Side-chain replacements in a nanobody against an archaeal ArnR1-like protein

The site on this archaeal ArnR1-like winged helix-turn-helix domain-containing protein posed a mixed chemical problem. Its helices exposed aromatic and aliphatic side chains beside charged groups and open backbone, so a binder had to cover nonpolar surface without leaving buried polar atoms unpaired. All structures and binding outcomes described here were computed predictions, not measurements.

Target sequence: MSLEFLTRSDVREILFELMWGDRFVRDLKTKTSSDDEFIEIKKRLLEDELVYDLRGDNNSPYLSLTDKGVAIVNRLYEVERILEGEDIDAD

Starting nanobody, numbered sequentially rather than by an antibody scheme: EVQLVESGGGLVQPGGSLRLSCAASGFTFSNYVMGWFRQAPGQEREFVALIAVVVGMPDYSDSARGRFTISRDNAKNTVYLQMNSLKPEDTGVYFCAARHRHSLPSEENFQYWGQGTQVTVSS

This is the structural model for those sequences.
Amino acid sequence: MSLEFLTRSDVREILFELMWGDRFVRDLKTKTSSDDEFIEIKKRLLEDELVYDLRGDNNSPYLSLTDKGVAIVNRLYEVERILEGEDIDAD
Amino acid sequence: EVQLVESGGGLVQPGGSLRLSCAASGFTFSNYVMGWFRQAPGQEREFVALIAVVVGMPDYSDSARGRFTISRDNAKNTVYLQMNSLKPEDTGVYFCAARHRHSLPSEENFQYWGQGTQVTVSS
């Protein structure tokens, strides 16, 4: 996975939303400009093992972060806070 | 056995500060969204702050934003609430709560709650 992909605002919004809990695909699609764009993003997240693609009640699809996904999002959030000029310890 | 134990409450003058702590045990702390809620006498419990798993991405109620800071220390299994510029309306019992990160939206109720710590802001 390229760092360029992770810098996309729609990708970041999807990943950050998943840090609060699992999310139905229908609710994540609102973060992208089109269903086709969401499908491409989901495909790449699955290929790099950042998410599980799961089914809930009534066979409703949802995404859940893997442990690798959480680790990636942690670093992405920390980078964003530093770039925004927040006073964060360097260690 | 899951336990959440709050501490750090007390009596403080308006404009003062307090730091609340919540020590967690009995679950894998890094897999849980942690939160602070408060309840004044005769009122419903209300949301104060949340912090996401591991990384510490926070969310705040309108009344807390800009005055309170939530943080977590995963090595100590502890979540904190730094409360600055306290007002009489912040008075209440403050509860720590935990919700698993794999909760679906319909299941995002908090599963575990502490006993609460009293915060009193009065002149």

Initially, the binder's CDR1 and CDR2 loops lay against the helical surface around target Met19 and Trp20, while CDR3 reached target Asp22 to Phe24 and Tyr62 to Asp67. Each mutant was compared with its parent, the best design at that point, and its replacements were kept only where stated.

The CDR3 mutant H102W scored far below the parent. Binder His102 had hydrogen-bonded to target Asp22 and Ser64, and with tryptophan the complex could not be modelled reliably. The larger ring probably did not fit this polar site.

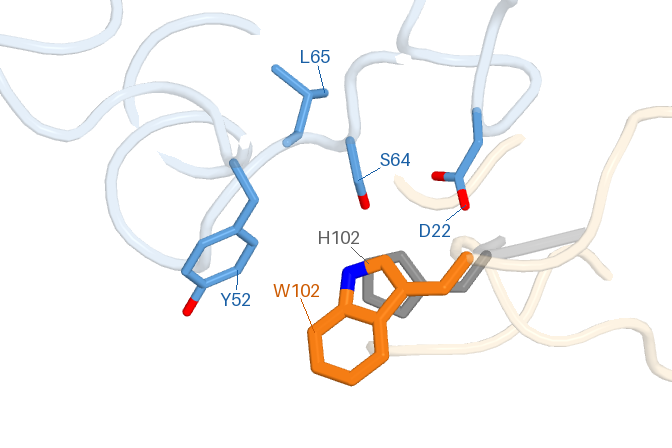
H102W near target Asp22, Tyr52, Ser64 and Leu65, with the old side chain gray, the new one orange and target residues blue. Only one of the repeated predictions is pictured each time, with dashes for its possible hydrogen bonds; a bond that most other predictions lack is treated as absent in the text.

Together, M57F and P58V in CDR2 were expected to hurt. Binder Met57 had rested against target Phe16, Met19 and Tyr77, whereas Pro58 only grazed the surface. The mutant's placement was uncertain, leaving no way to tell which replacement was responsible.

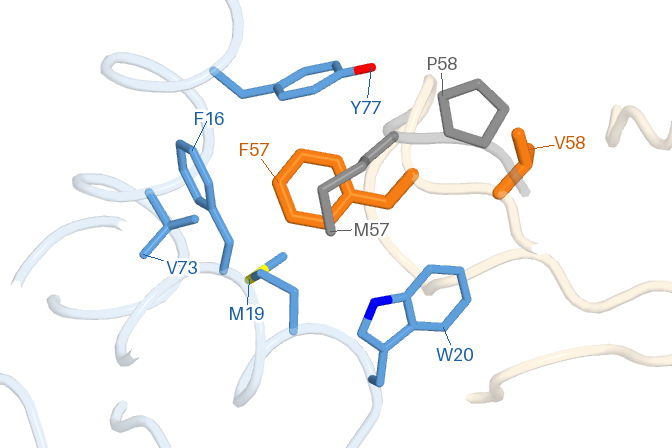
M57F and P58V beside target Phe16, Met19, Trp20 and Tyr77.

V33L with P58A scored above the parent, and both were kept. In CDR1, Leu33 lay against target Trp20 as valine had, while Ala58 remained peripheral. Nearby, binder Val54 gained contact with target Met19 and Tyr77, and binder Val55 exchanged packing against target Asn74 for a backbone hydrogen bond to Arg81. Leucine may have covered the indole better, or removing proline may have let CDR2 resettle.

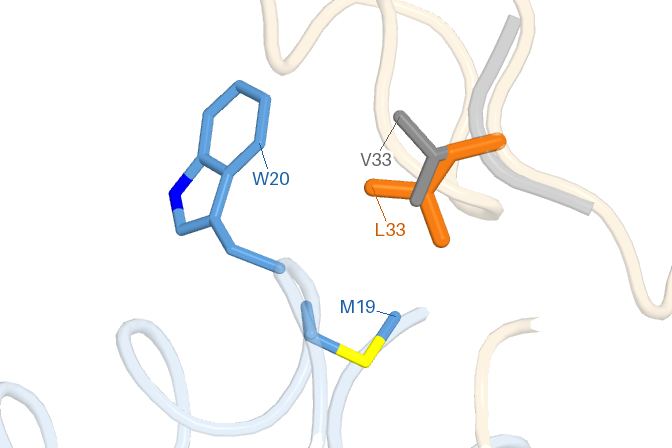
V33L beside target Met19 and Trp20.

The mutant carrying M57I and P105A scored below its parent. Binder Ile57 retained target Trp20 and Tyr77 but lost Phe16 and Met19, and Ala105 only skimmed the target loop where proline had covered Asp22 to Phe24. Polar links also disappeared, including the salt bridge from binder Glu108 to target Arg23. Reduced packing at either position could explain the decline.

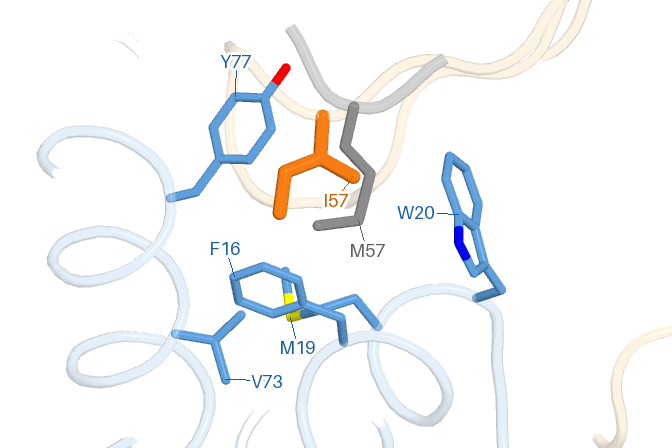
M57I among target Phe16, Met19, Trp20 and Tyr77.

V53Q scored about level with the parent. Glutamine touched target Met19 as valine had, although neighboring binder residues Ala52 and Val54 lost some packing. This CDR2 position appeared to tolerate a longer, polar side chain without benefiting from it.

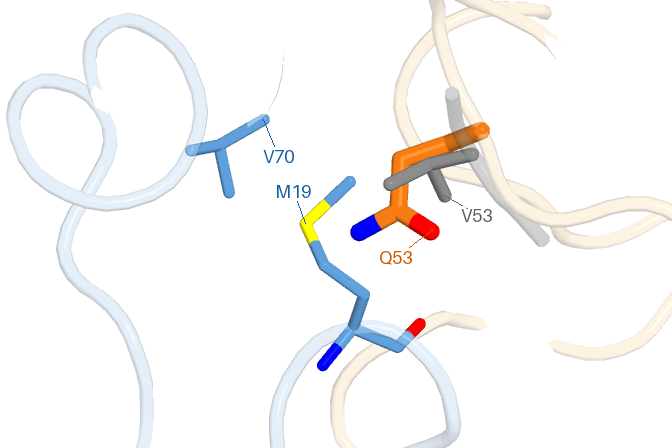
V53Q near target Met19 and Val70.

Combining L104H and P105S was expected to hurt. Binder His104 kept leucine's contact with target Tyr62. Ser105 touched target Arg23 and formed a backbone hydrogen bond with Asp22, but lacked proline's contact with Phe24. Both replacements made this stretch of CDR3 more polar, which may have suited its aromatic surroundings poorly.

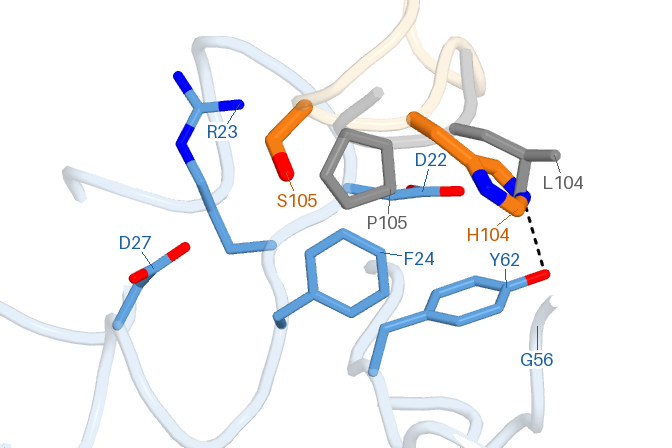
L104H and P105S near target Asp22, Arg23, Phe24 and Tyr62.

M57Y with R99W was expected to make little difference. Binder Tyr57 reached the same nonpolar target residues as methionine, while Trp99 gave up arginine's hydrogen bond to the backbone of target Trp20. That bond and several contacts lost elsewhere were apparently dispensable, unless a gain from tyrosine masked their loss.

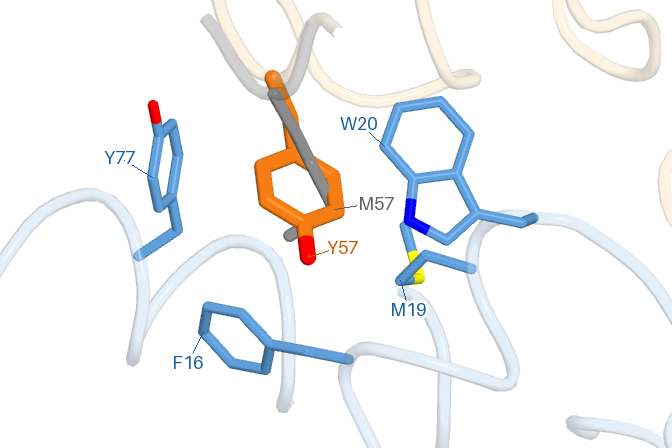
M57Y among target Phe16, Met19, Trp20 and Tyr77.

H102L scored below the parent. Leucine could not reproduce histidine's hydrogen bond to target Ser64 and made only glancing contact. The adjacent backbone bond between binder Ser103 and target Asp22 also vanished, suggesting that histidine helped to position this part of CDR3.

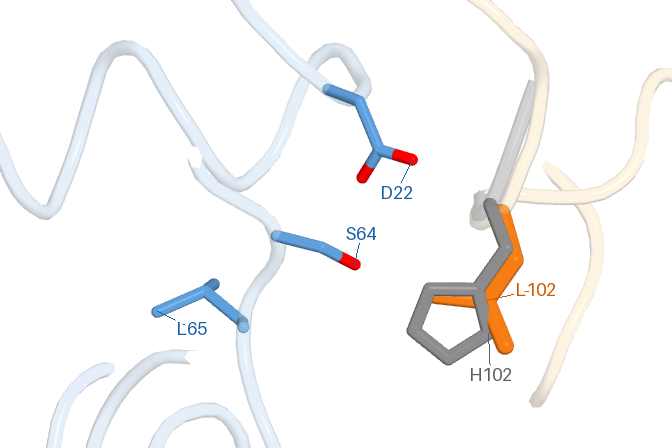
H102L near target Asp22, Ser64 and Leu65.

With L33I, the design scored roughly the same as the parent. Isoleucine preserved the contact with target Trp20, so either branching pattern seemed able to supply the nonpolar surface that the indole favored.

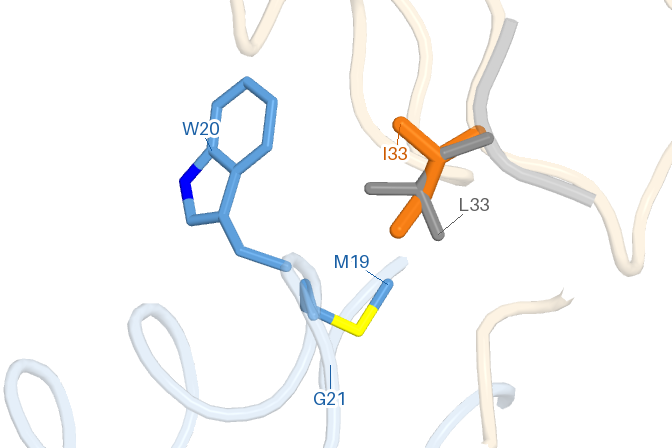
L33I beside target Met19, Trp20 and Gly21.

L33R was expected to hurt severely. Leucine had lain against target Trp20, and the arginine mutant yielded no dependable arrangement of the two proteins. A long, charged side chain was probably hard to accommodate against this hydrophobic patch.

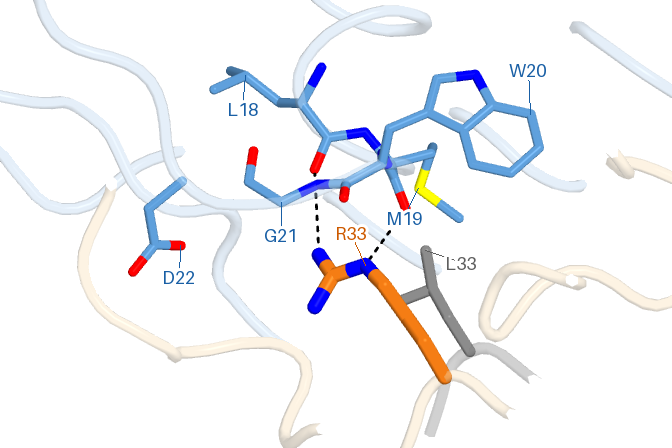
L33R near target Met19, Trp20 and Asp22.

The pair D59L and R101S scored far below the parent. Binder Leu59 maintained contact with target Trp20. Binder Arg101, however, had formed a salt bridge with target Asp67, hydrogen-bonded to the backbone of Leu65 and leaned on Val70, and serine did none of these. That loss was the likelier cause, although the replacements were not tested separately.

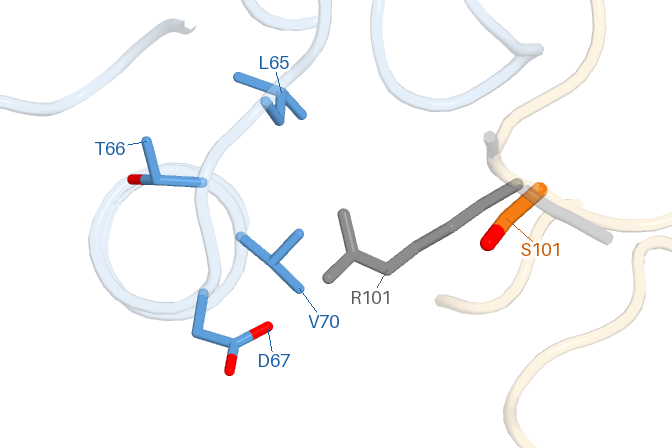
R101S near target Leu65, Asp67 and Val70.

Introducing G56Y and S106R was expected to hurt. Binder Tyr56 kept glycine's backbone hydrogen bond to target Tyr77 and added packing against Tyr77 and Arg81, while binder Arg106 found no stable partner. The links from binder Val55 to target Arg81 and from binder Glu108 to target Arg23 were lost, possibly outweighing the added surface.

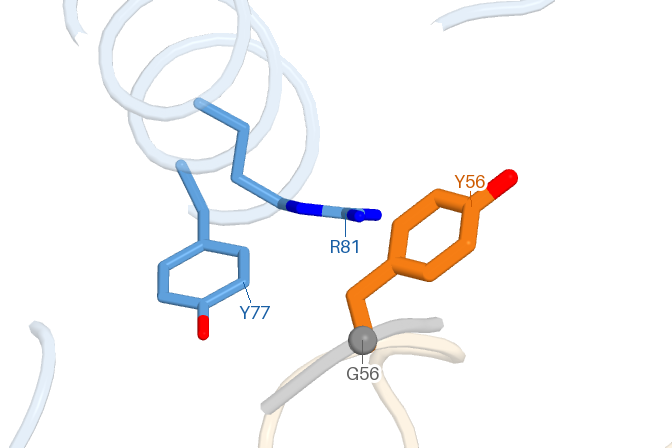
G56Y beside target Tyr77 and Arg81.

A52F in CDR2 scored far below the parent. The alanine methyl group had sat against target Met19 and Trp20, and the mutant could not be placed with confidence. There was probably too little room for a phenyl ring.

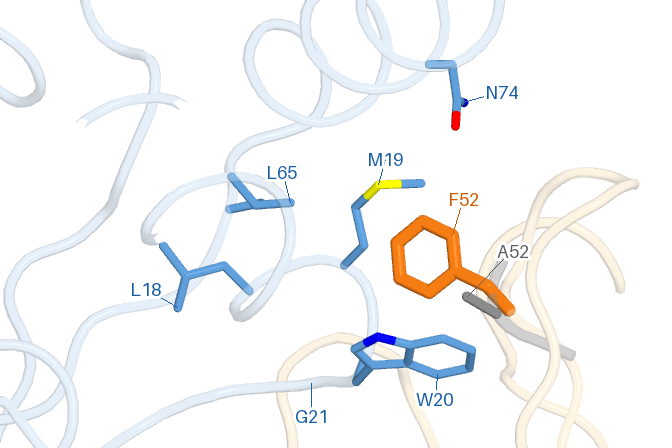
A52F near target Met19, Trp20 and Gly21.

L104F was expected to help and was carried forward. Where leucine had met only target Tyr62, phenylalanine also reached Asp22, Arg23 and Phe24, and binder Pro105 gained contact with target Gly21. The broad, flat ring appeared to bridge the target's loop and strand. The gain came despite lost contacts between binder Ala52 and target Met19 and between binder Glu108 and target Arg23.

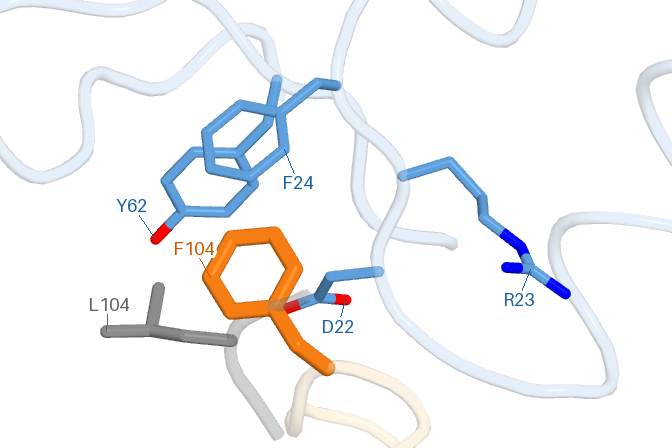
L104F among target Asp22, Arg23, Phe24 and Tyr62.

A52L scored far below the new parent. Leucine touched target Met19 instead of Trp20, and binder Arg101 lost its hydrogen bond to the backbone of target Leu65. As with phenylalanine here, extra bulk seemed to disturb the fit, with effects that extended into CDR3.

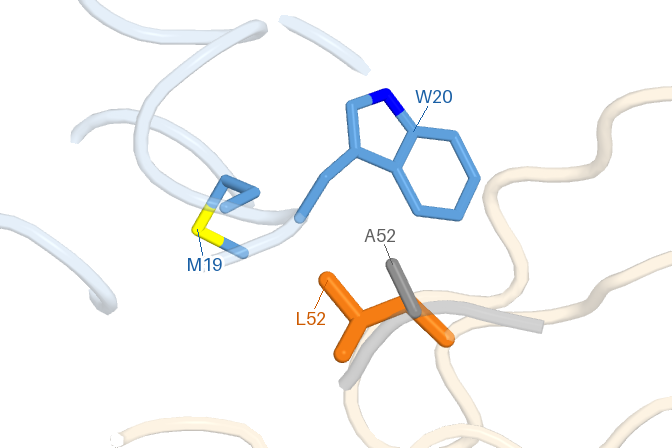
A52L beside target Met19 and Trp20.

Jointly, R99N and R101G were expected to hurt greatly. They removed the binder side chains that had bonded to the backbone of target Trp20 and to Leu65 and Asp67, and no reliable complex emerged. Because Arg99 had been replaced earlier with little net effect, the loss of Arg101 was the more plausible cause.

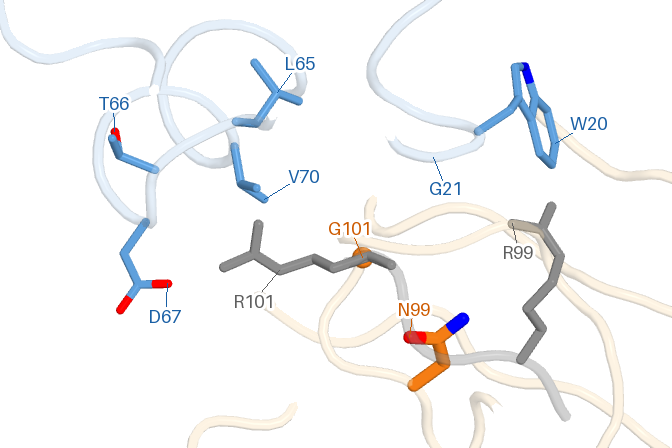
R99N and R101G near target Trp20, Leu65, Asp67 and Val70.

V55I with R101S scored far below the parent. Binder Ile55 retained the backbone hydrogen bond to target Arg81. Ser101 again lacked arginine's contacts, and binder His102 lost its bond to target Ser64. The recurrence of this outcome alongside a different replacement strengthened the case that Arg101 anchored CDR3.

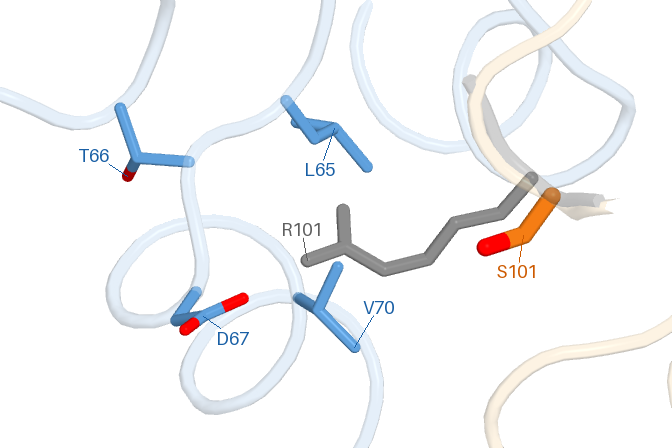
R101S near target Leu65, Thr66, Asp67 and Val70.

V54I with V55P scored above the parent, and both were retained. Binder Ile54 met target Met19, Asn74 and Tyr77 just as valine had, while Pro55 lost the backbone bond to target Arg81 and only brushed the helix. These contacts did not explain the gain. Fuller packing by isoleucine and stiffening of the loop by proline were both possible.

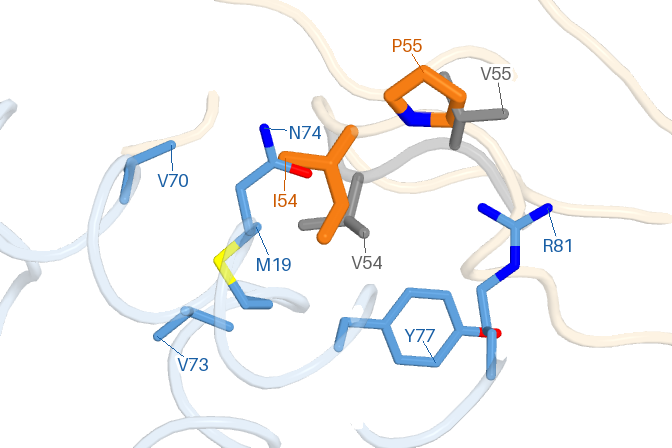
V54I and V55P near target Met19, Asn74, Tyr77 and Arg81.

The combination of I54L and R101V was expected to hurt badly. Binder Leu54 added contact with target Phe16, and binder Val101 lay against target Met19 and Val70, but arginine's bonds to target Asp67 and Leu65 were gone. The added packing apparently could not replace them, even though binder His102 now bonded to the Leu65 backbone.

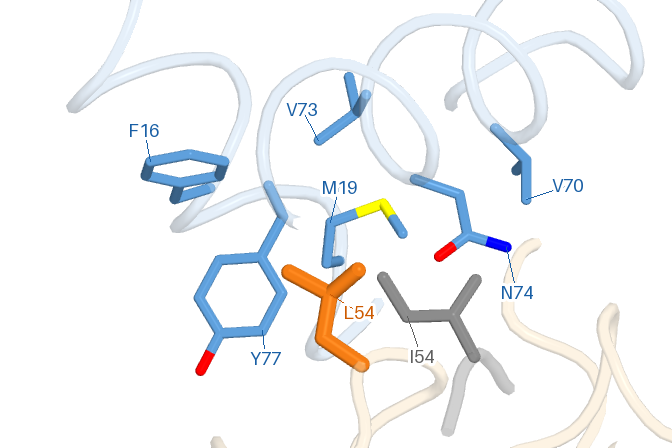
I54L among target Phe16, Met19, Asn74 and Tyr77.

The best design overall carried V33L, V54I, V55P, P58A and L104F. It scored far above the starting nanobody, and its interface was predicted with confidence.

Final sequence: EVQLVESGGGLVQPGGSLRLSCAASGFTFSNYLMGWFRQAPGQEREFVALIAVIPGMADYSDSARGRFTISRDNAKNTVYLQMNSLKPEDTGVYFCAARHRHSFPSEENFQYWGQGTQVTVSS

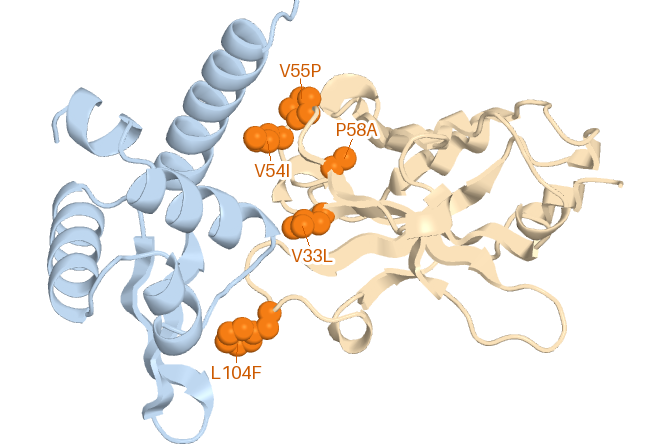
The final complex, with the target pale blue, the binder pale orange and side chains that differ from the start shown as orange spheres.

On the helical surface, the predictions favored close, mostly nonpolar packing. Target Trp20 was surrounded by binder Leu33, Leu50, Ala52, Met57 and Asp59. Position 33 suited leucine or isoleucine but not arginine, and position 52 favored the small alanine over leucine or phenylalanine. Methionine at 57, or possibly tyrosine, spanned target Phe16, Met19 and Tyr77. Binder Ile54 and Pro55 were favored as a pair, as were Leu33 and Ala58, without evidence to divide the credit within either.

In CDR3, the predictions favored Arg101 facing target Asp67 and the Leu65 backbone, His102 bonding to target Ser64, and Phe104 spanning target Phe24 and Tyr62, probably with binder Pro105 left in place. They argued against leucine or tryptophan at 102 and, most consistently, against giving up Arg101. Although it was never replaced alone, every mutant that lacked it scored far below its parent.